# Loop mutations in a nanobody against ribosomal protein uS15

The target was small ribosomal subunit protein uS15 from Candidatus Magasanikbacteria.

Target sequence: MLDKDLKAKIIAKYKKHENDTGSSEVQIAILSEEIKQLTEHLKIHKKDNSSRRGLVRKVNERRHLLAFLRHEDQKSYLDLVTKLKLRRSAAELKKEKEDALLEEQANAEVEITEQAP

Starting nanobody (VHH), numbered sequentially along the chain: QVQLQESGGGLVQAGGSLRLSCAASGTISRHYAMGWYRQAPGKERELVAGIYSNGSTNYADSVKGRFTISRDNAKNTVYLQMNSLKPEDTAVYYCAVGRSGYIDDPSEVKYWGQGTQVTVSS

Predicted starting complex, target first:
Amino acid sequence: MLDKDLKAKIIAKYKKHENDTGSSEVQIAILSEEIKQLTEHLKIHKKDNSSRRGLVRKVNERRHLLAFLRHEDQKSYLDLVTKLKLRRSAAELKKEKEDALLEEQANAEVEITEQAP
Amino acid sequence: QVQLQESGGGLVQAGGSLRLSCAASGTISRHYAMGWYRQAPGKERELVAGIYSNGSTNYADSVKGRFTISRDNAKNTVYLQMNSLKPEDTAVYYCAVGRSGYIDDPSEVKYWGQGTQVTVSS
Repeated sequence: MLDKDLKAKIIAKYKKHENDTGSSEVQIAILSEEIKQLTEHLKIHKKDNSSRRGLVRKVNERRHLLAFLRHEDQKSYLDLVTKLKLRRSAAELKKEKEDALLEEQANAEVEITEQAP
Repeated sequence: QVQLQESGGGLVQAGGSLRLSCAASGTISRHYAMGWYRQAPGKERELVAGIYSNGSTNYADSVKGRFTISRDNAKNTVYLQMNSLKPEDTAVYYCAVGRSGYIDDPSEVKYWGQGTQVTVSS
């Protein structure tokens, strides 16, 4: 659980407008700090399985929110990932490359290269 | 296409209570916010309350402490409990769905309900 002062600083840094306490961007930023703190906690308290389950839940929630934000506002997603220095998985990078290729092909009148299934 | 169905409006005496409900049909992401706007005669539509996907809420100052917003994600339904009603609360109340954190901007609302009349007599 984040300290109240730290949570307020994160909200102030990532809010999208004056009264934003609940945008996907803010939620992702808060989760990222919580994940960081739980990760550090578990380095010391290696057998704390309750905190380990909590960490897994937060990582999964952040992943779902990132996917949602990417679909709703790709520019905001890319800016946020860069600002938070999030490492994207090879699968995520492959998916982004495939999506970019499909968009390029849809916009161009060029011969389509087929892939064998 | 999401359709929003409001219910629970009506005529009530000052000091009374009403509970508005809004059920969303169709597929709606759990990461959207839901909320309530109202429009009194001769006035602009204003946010009354919003509930974000993380559970945080945003209330207009004029209703804070009297109104409570809640949601049931399993039913895709948002509720507005309105207590200590005043004649100034008389308006058409609209359900709204939009991106979390942006529901307080009506231009960012993706789906509007048809509206339900709330009339508070003195």

All structures and changes in binding described here were computed predictions, and none was measured in the laboratory.

## Positions across the three binding loops

Candidate 1 combined S29V in the binder's CDR1 with Y52H in CDR2, and it was a poorer predicted binder than the starting design. Valine replaced a small hydroxyl-bearing side chain with a branched hydrocarbon, while histidine offered a smaller, more polar ring than tyrosine. Neither design could be placed on the target with confidence, so no particular contact explained the loss. The starting design remained the reference, meaning the best design so far, from which each new candidate was made and against which it was judged.

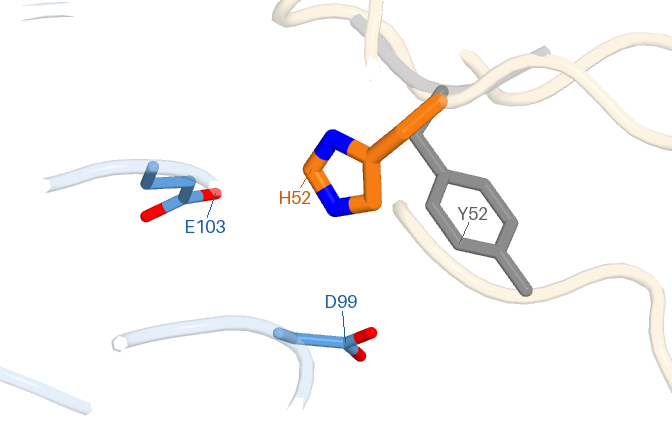
Y52H near target D99 and E103, with the old binder laid onto the new pose, the old side chain in gray, the new one in orange and target residues in blue. These views use one predicted model apiece and draw its polar contacts as dashes; the description keeps to bonds found in a majority of the models.

Candidate 2 carried Y52E alone, and predicted binding was weaker. The mutation exchanged a broad aromatic surface in CDR2 for a flexible, negatively charged side chain. Tyrosine often serves antibody loops well because it can both pack and form hydrogen bonds, but the docking was too uncertain to show whether it had done either here.

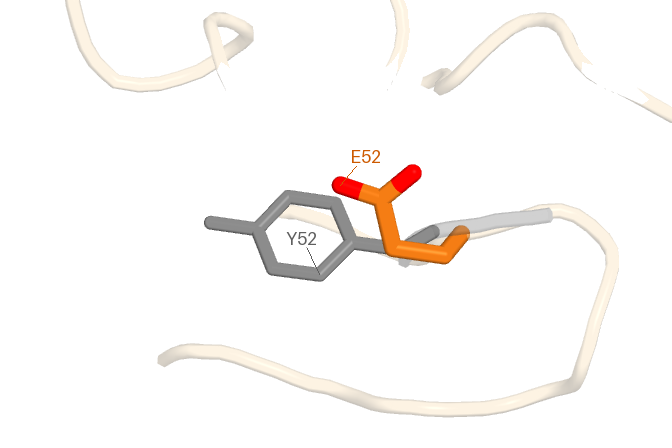
Y52E after superposing the old binder on the new pose, with no target residue near enough to draw.

In candidate 3, the CDR3 mutations S100A and I103L were together predicted to impair binding. Both were chemically conservative: one removed a hydroxyl group, and the other moved the branch point of a hydrophobic side chain. The nanobody still had no well-defined position on the target, and neither mutation was kept.

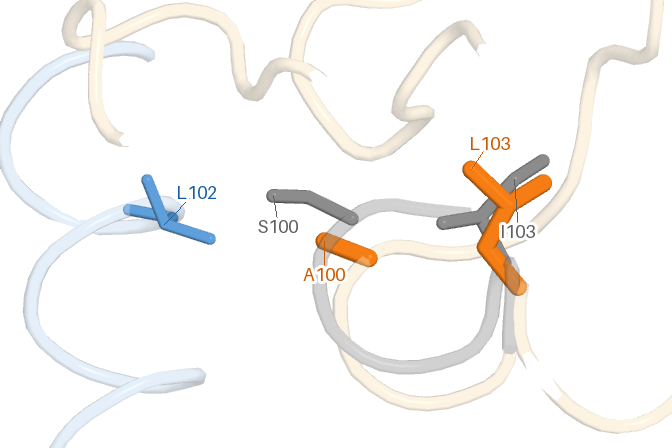
S100A and I103L with target L102, the old binder overlaid on the new pose.

Candidate 4 changed neighboring CDR3 residues through R99Y and S100Q, giving a poorer predicted binder. The loop lost a positive charge and gained an aromatic ring and a longer polar side chain. These groups offered new ways to pack and form hydrogen bonds, but no dependable interface emerged.

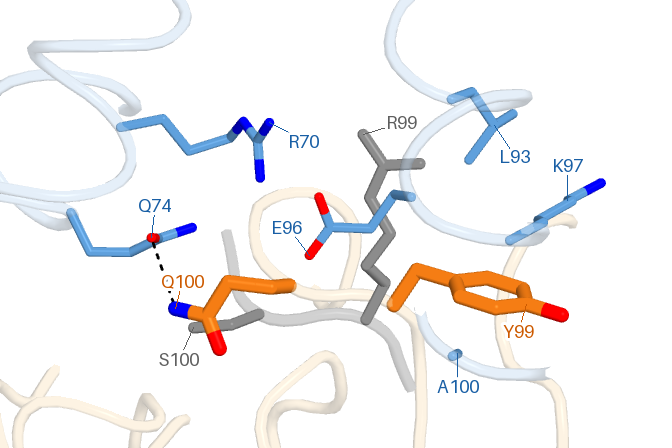
R99Y and S100Q in an overlay of the two binders, with target R70, Q74, L93, E96, K97 and A100.

Candidate 5 introduced S100T, which weakened predicted binding. Threonine preserved the hydroxyl of serine and added a methyl group close to the CDR3 backbone. Such branching restricts the shapes a loop can adopt, although without a trustworthy pose this could not be identified as the cause.

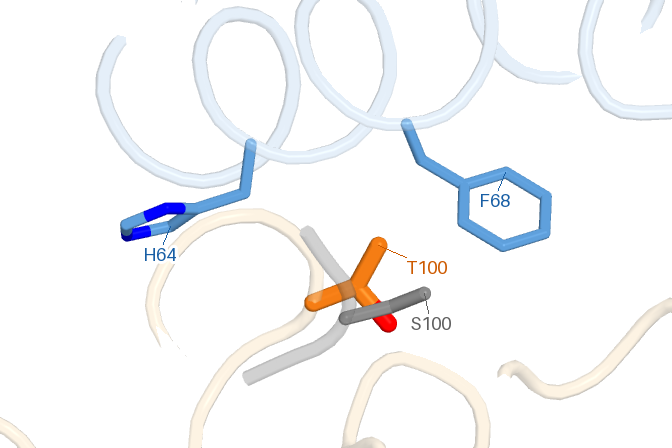
S100T in the superposed binders, with target H64 and F68.

## CDR2 positions 54 and 56

Candidate 6 paired Y32N in CDR1 with N54T in CDR2 and was a poorer predicted binder than the reference. A large ring gave way to a small amide at position 32, and an amide gave way to a branched alcohol at position 54. The complex remained uncertain, and this comparison could not separate the effects of the two mutations.

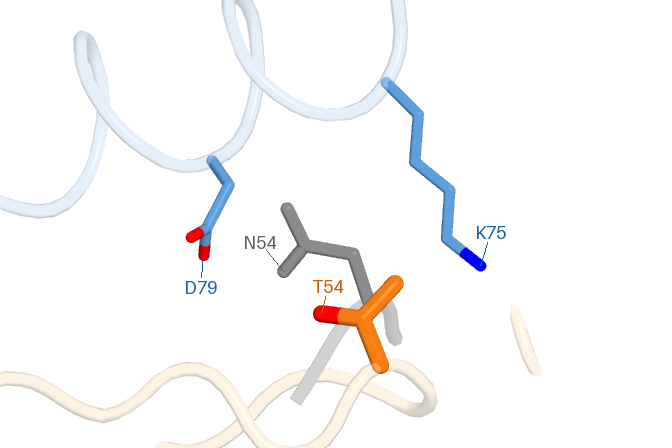
N54T with target K75 and D79, the old binder aligned to the new pose.

With N54S and S56D in candidate 7, predicted binding was weaker. CDR2 stayed polar, but it had a shorter side chain at position 54 and a negative charge at position 56. Burying a carboxylate is costly unless a partner replaces the water around it, and the model was too uncertain to say what surroundings D56 would have met.

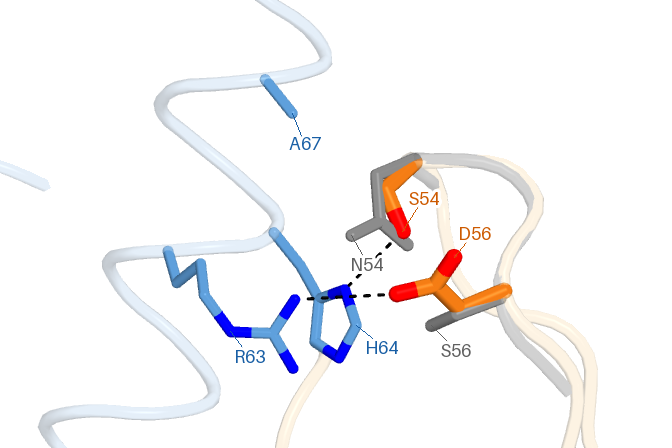
N54S and S56D in the overlaid binders, with target R63, H64 and A67.

The single mutation in candidate 8, N54K, was predicted to impair binding. A compact amide, able to donate and accept hydrogen bonds, became a long, positively charged side chain that could only donate them. There were no reliable contacts to compare, and the reference kept N54.

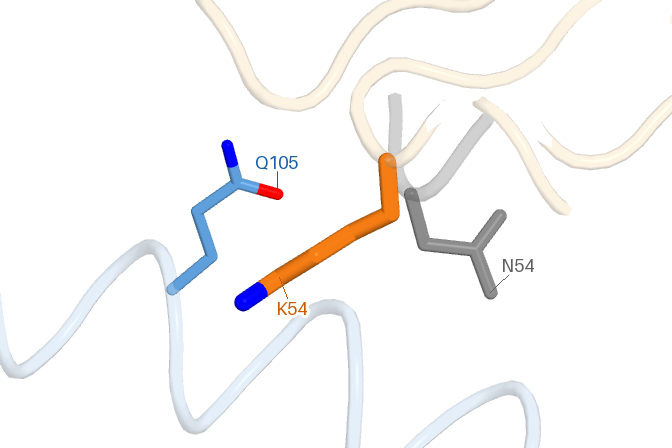
N54K and target Q105, with the old binder superposed on the new pose.

Candidate 9 combined S56R with R99L and proved a poorer predicted binder. In effect, the pair moved a positive charge from CDR3 to CDR2 and left a hydrophobic side chain at position 99. This redistribution did not settle the nanobody on any site, so the reason for the decline stayed unknown.

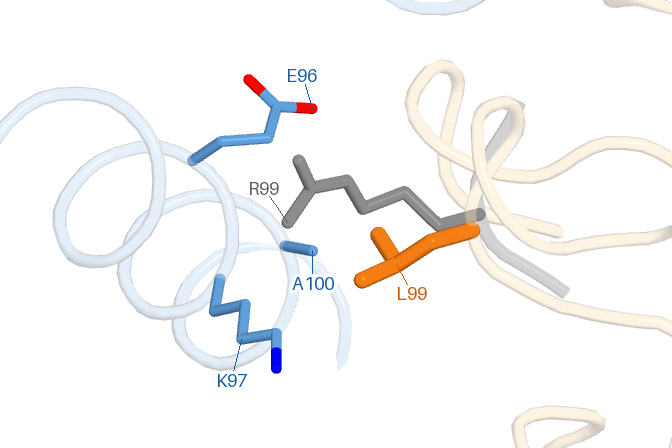
R99L in the aligned binders, with target E96, K97 and A100.

## Aromatic positions in CDR1 and CDR2

Candidate 10 made the CDR1 mutation Y32F, and its predicted binding was weaker than that of the reference. Phenylalanine retained the ring and removed only its hydroxyl group. A more hydrophobic ring at this position therefore appeared unhelpful, though no credible pose was available to show why.

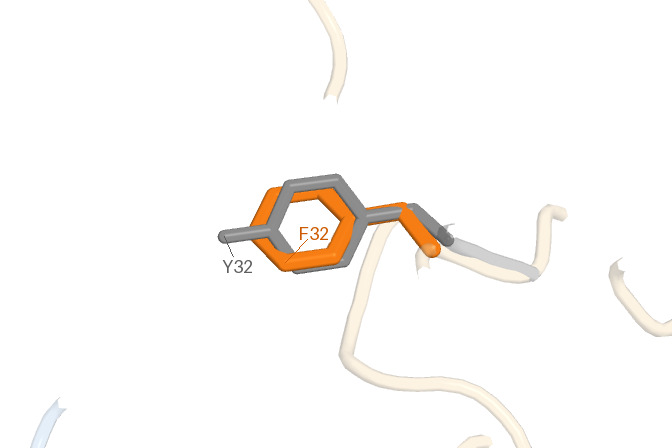
Y32F in an overlay of the two binders, with no target residue within drawing distance.

In candidate 11, Y52F in CDR2 and K110D in CDR3 produced a poorer predicted binder. The first removed a hydroxyl group, and the second reversed a charge near the end of its loop. With the placement unresolved, either mutation or both could have been responsible.

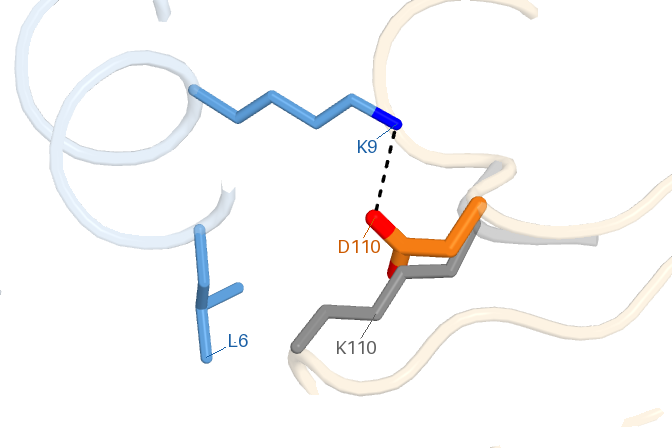
K110D with target L6 and K9, the old binder laid over the new pose.

Candidate 12 carried Y52F by itself, which was predicted to impair binding. The loss of this hydroxyl was thus unfavorable even without a charge reversal elsewhere. Histidine, glutamate and phenylalanine at position 52 had now all appeared in poorer candidates, suggesting a preference for the complete tyrosine side chain, although the uncertain structures could not confirm it.

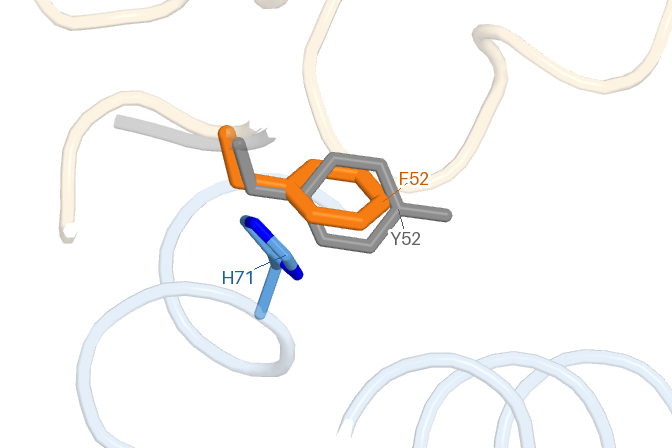
Y52F in the superposed binders, with target H71.

## CDR1 and CDR3 together

Candidate 13 joined H31I in CDR1 to R99K in CDR3, and predicted binding was weaker. A polar ring became a branched hydrocarbon, while position 99 kept its charge but lost the flat guanidinium group of arginine. No secure contacts accounted for the result, and the starting design was still the reference.

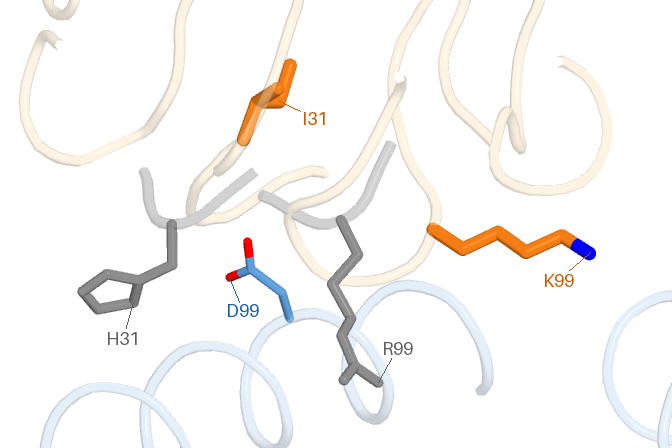
H31I and R99K in the overlaid binders, with target D99.

Candidate 14 joined Y32N in CDR1 to Y102K in CDR3, and predicted binding was far stronger. Where the reference had lacked a definite pose, this nanobody adopted one. Binder N32 packed against target F68, while binder K102 lay against target K16 and S23 and formed a salt bridge with target E25.

Lysine plausibly suited this site because its hydrocarbon stem could pack along the surface while its charged tip reached the glutamate. The gain nevertheless belonged to the pair, since neither mutation was tested alone. Y32N had also appeared in candidate 6, but there it was accompanied by N54T. Candidate 14 became the reference, carrying both mutations forward.

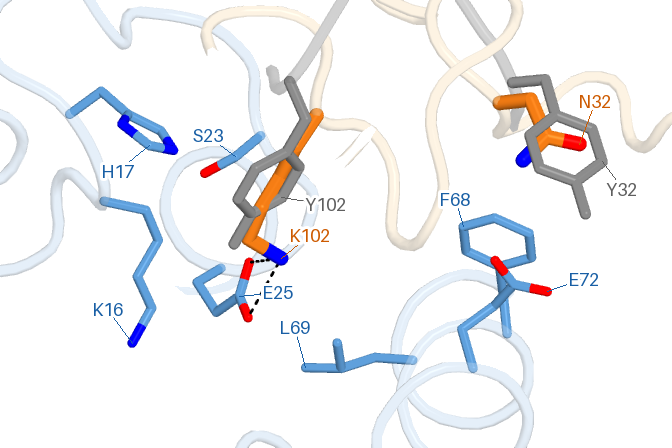
Y102K and Y32N with target K16, H17, S23, E25, F68, L69 and E72.

Candidate 15 added N32D in CDR1 and was a better predicted binder. Aspartate is close to asparagine in size and shape but carries a negative charge. In this model, position 32 lost its packing against target F68 and placed that charge near the similarly charged target E72. Elsewhere, binder D105 lost its contact with target H17.

These changes did not explain the improvement, since lost packing and neighboring like charges would ordinarily count against a design. D32 was retained, and candidate 15 became the reference.

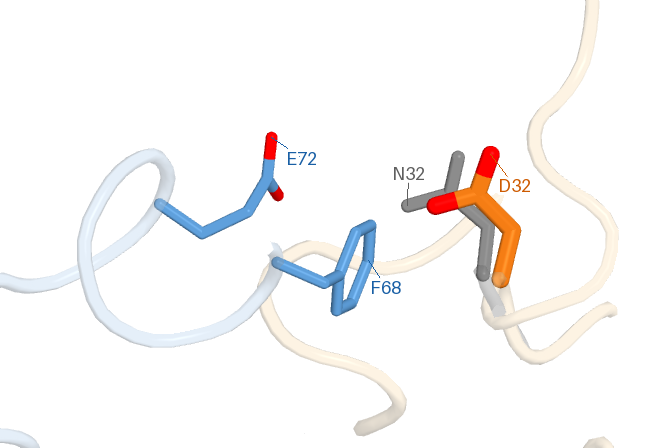
N32D with target F68 and E72.

## CDR2 and CDR3 along the target loop

Candidate 16 introduced N54T in CDR2, making a far poorer predicted binder. In the reference, binder N54 had formed a hydrogen bond with the backbone of target T21 and packed against target Q27. After the mutation, the nanobody could no longer be positioned reliably.

Threonine is also polar, but it branches early and its hydroxyl does not reach as far as the asparagine amide. A reasonable inference was that this site needed the length and geometry of asparagine, which agreed with the poorer candidates containing serine, lysine or threonine there. N54T might also have masked a benefit of Y32N in candidate 6. The mutation was discarded.

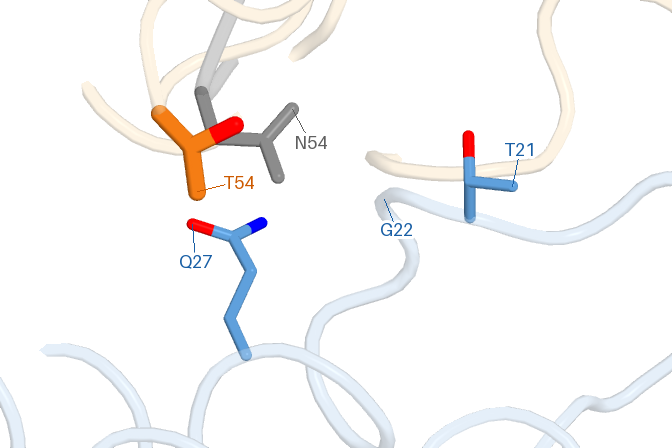
N54T with target T21, G22 and Q27.

In candidate 17, S56N in CDR2 and S100G in CDR3 were together predicted to improve binding. Binder S56 had formed a hydrogen bond with target T21. N56 preserved that interaction, bonded to the backbone of the same residue and packed against it, as a longer side chain with both donor and acceptor groups is well equipped to do.

At binder position 100, glycine kept the backbone hydrogen bonds to target S24 and E72, although the direct backbone-to-backbone bond with S24 disappeared. Nearby, binder K102 gained packing against target E25. Because position 100 interacted through its main chain, removing the side chain may have let the loop settle more comfortably. That reading fitted the earlier results with alanine, glutamine and threonine, but those came from uncertain poses, and S100G was never separated from S56N. Both mutations passed into the new reference.

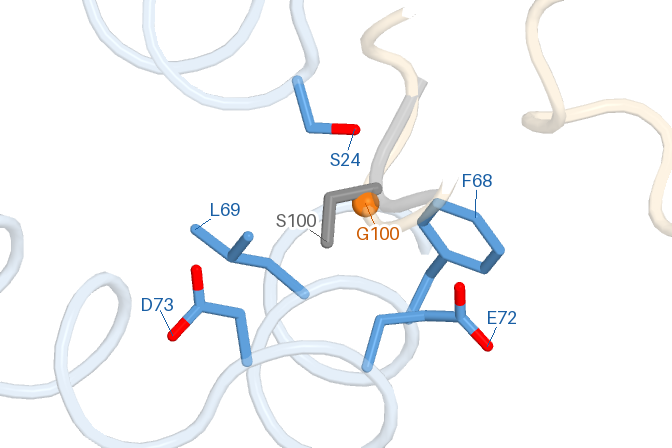
S100G with target S24, F68, L69, E72 and D73.

Candidate 18 introduced D104T in CDR3, and predicted binding was weaker. Binder D104 had rested against target H17, close to the negative charge of target D20. Threonine maintained the H17 contact and removed the apparent repulsion. However, hydrogen bonds were lost in the other loops, between binder R30 and target H64 and between binder N56 and the side chain of target T21. The mutation may have shifted how the whole nanobody sat, at a cost greater than any local relief. The reference kept D104.

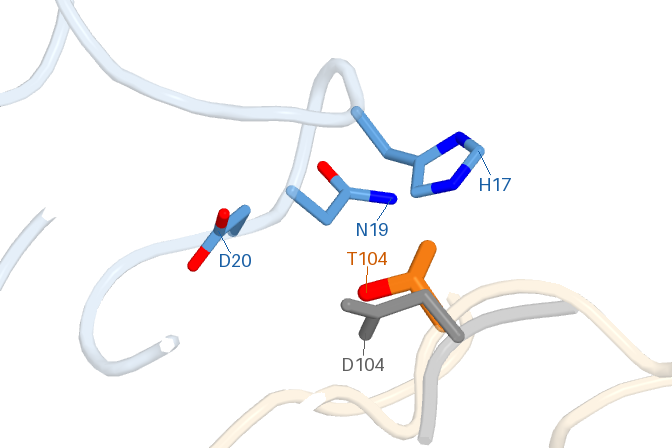
D104T with target H17, N19 and D20.

## The complete interface

Candidate 17 was the best design overall. It differed from the start by Y32D, S56N, S100G and Y102K, was a far better predicted binder, and had a confidently modelled interface.

Final sequence: QVQLQESGGGLVQAGGSLRLSCAASGTISRHDAMGWYRQAPGKERELVAGIYSNGNTNYADSVKGRFTISRDNAKNTVYLQMNSLKPEDTAVYYCAVGRGGKIDDPSEVKYWGQGTQVTVSS

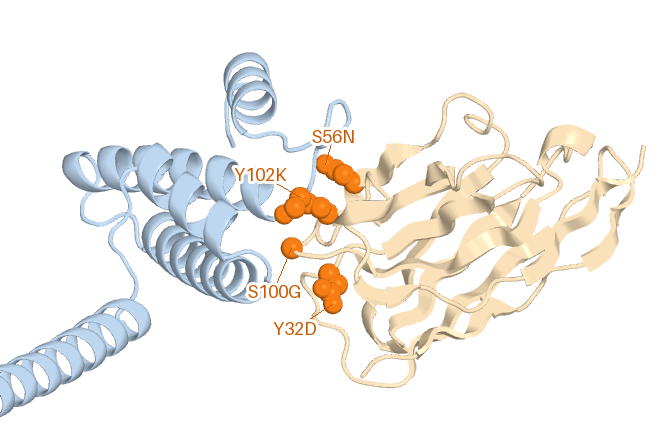
The whole final complex, with the target in pale blue, the binder in pale orange and the side chains that differ from the start as orange spheres.

The predictions favored a binder that covered the target loop from K16 to S23 and the adjoining helical surfaces. In CDR2, this meant compact, neutral hydrogen-bonding side chains beside an aromatic ring. Binder N54 and N56 engaged target T21, including its backbone, binder S53 bonded to target Q27, and binder Y52 lay across target T21, G22 and S23.

In CDR3, the favored design presented long, positively charged side chains to the target's glutamates. Binder K102 paired with target E25, while binder K110 formed a salt bridge with target E72 and binder R99 packed against it. Glycine at binder position 100 supplied backbone hydrogen bonds, and binder D104 contacted target H17.

CDR1 covered a more hydrophobic helical patch. Binder S29 and H31 packed against target F68, with H31 also reaching target L65, and binder R30 formed a hydrogen bond with target H64. The favored residue at binder position 32 was a small aspartate, which in the final model also touched target F68.

The predictions argued most strongly against threonine at binder position 54, and more generally against replacing N54 or Y52 or enlarging position 100. They also gave no support to removing a charge merely because a like charge lay nearby: at binder positions 32 and 104, aspartate gave stronger predicted binding than the neutral residue it was directly compared with.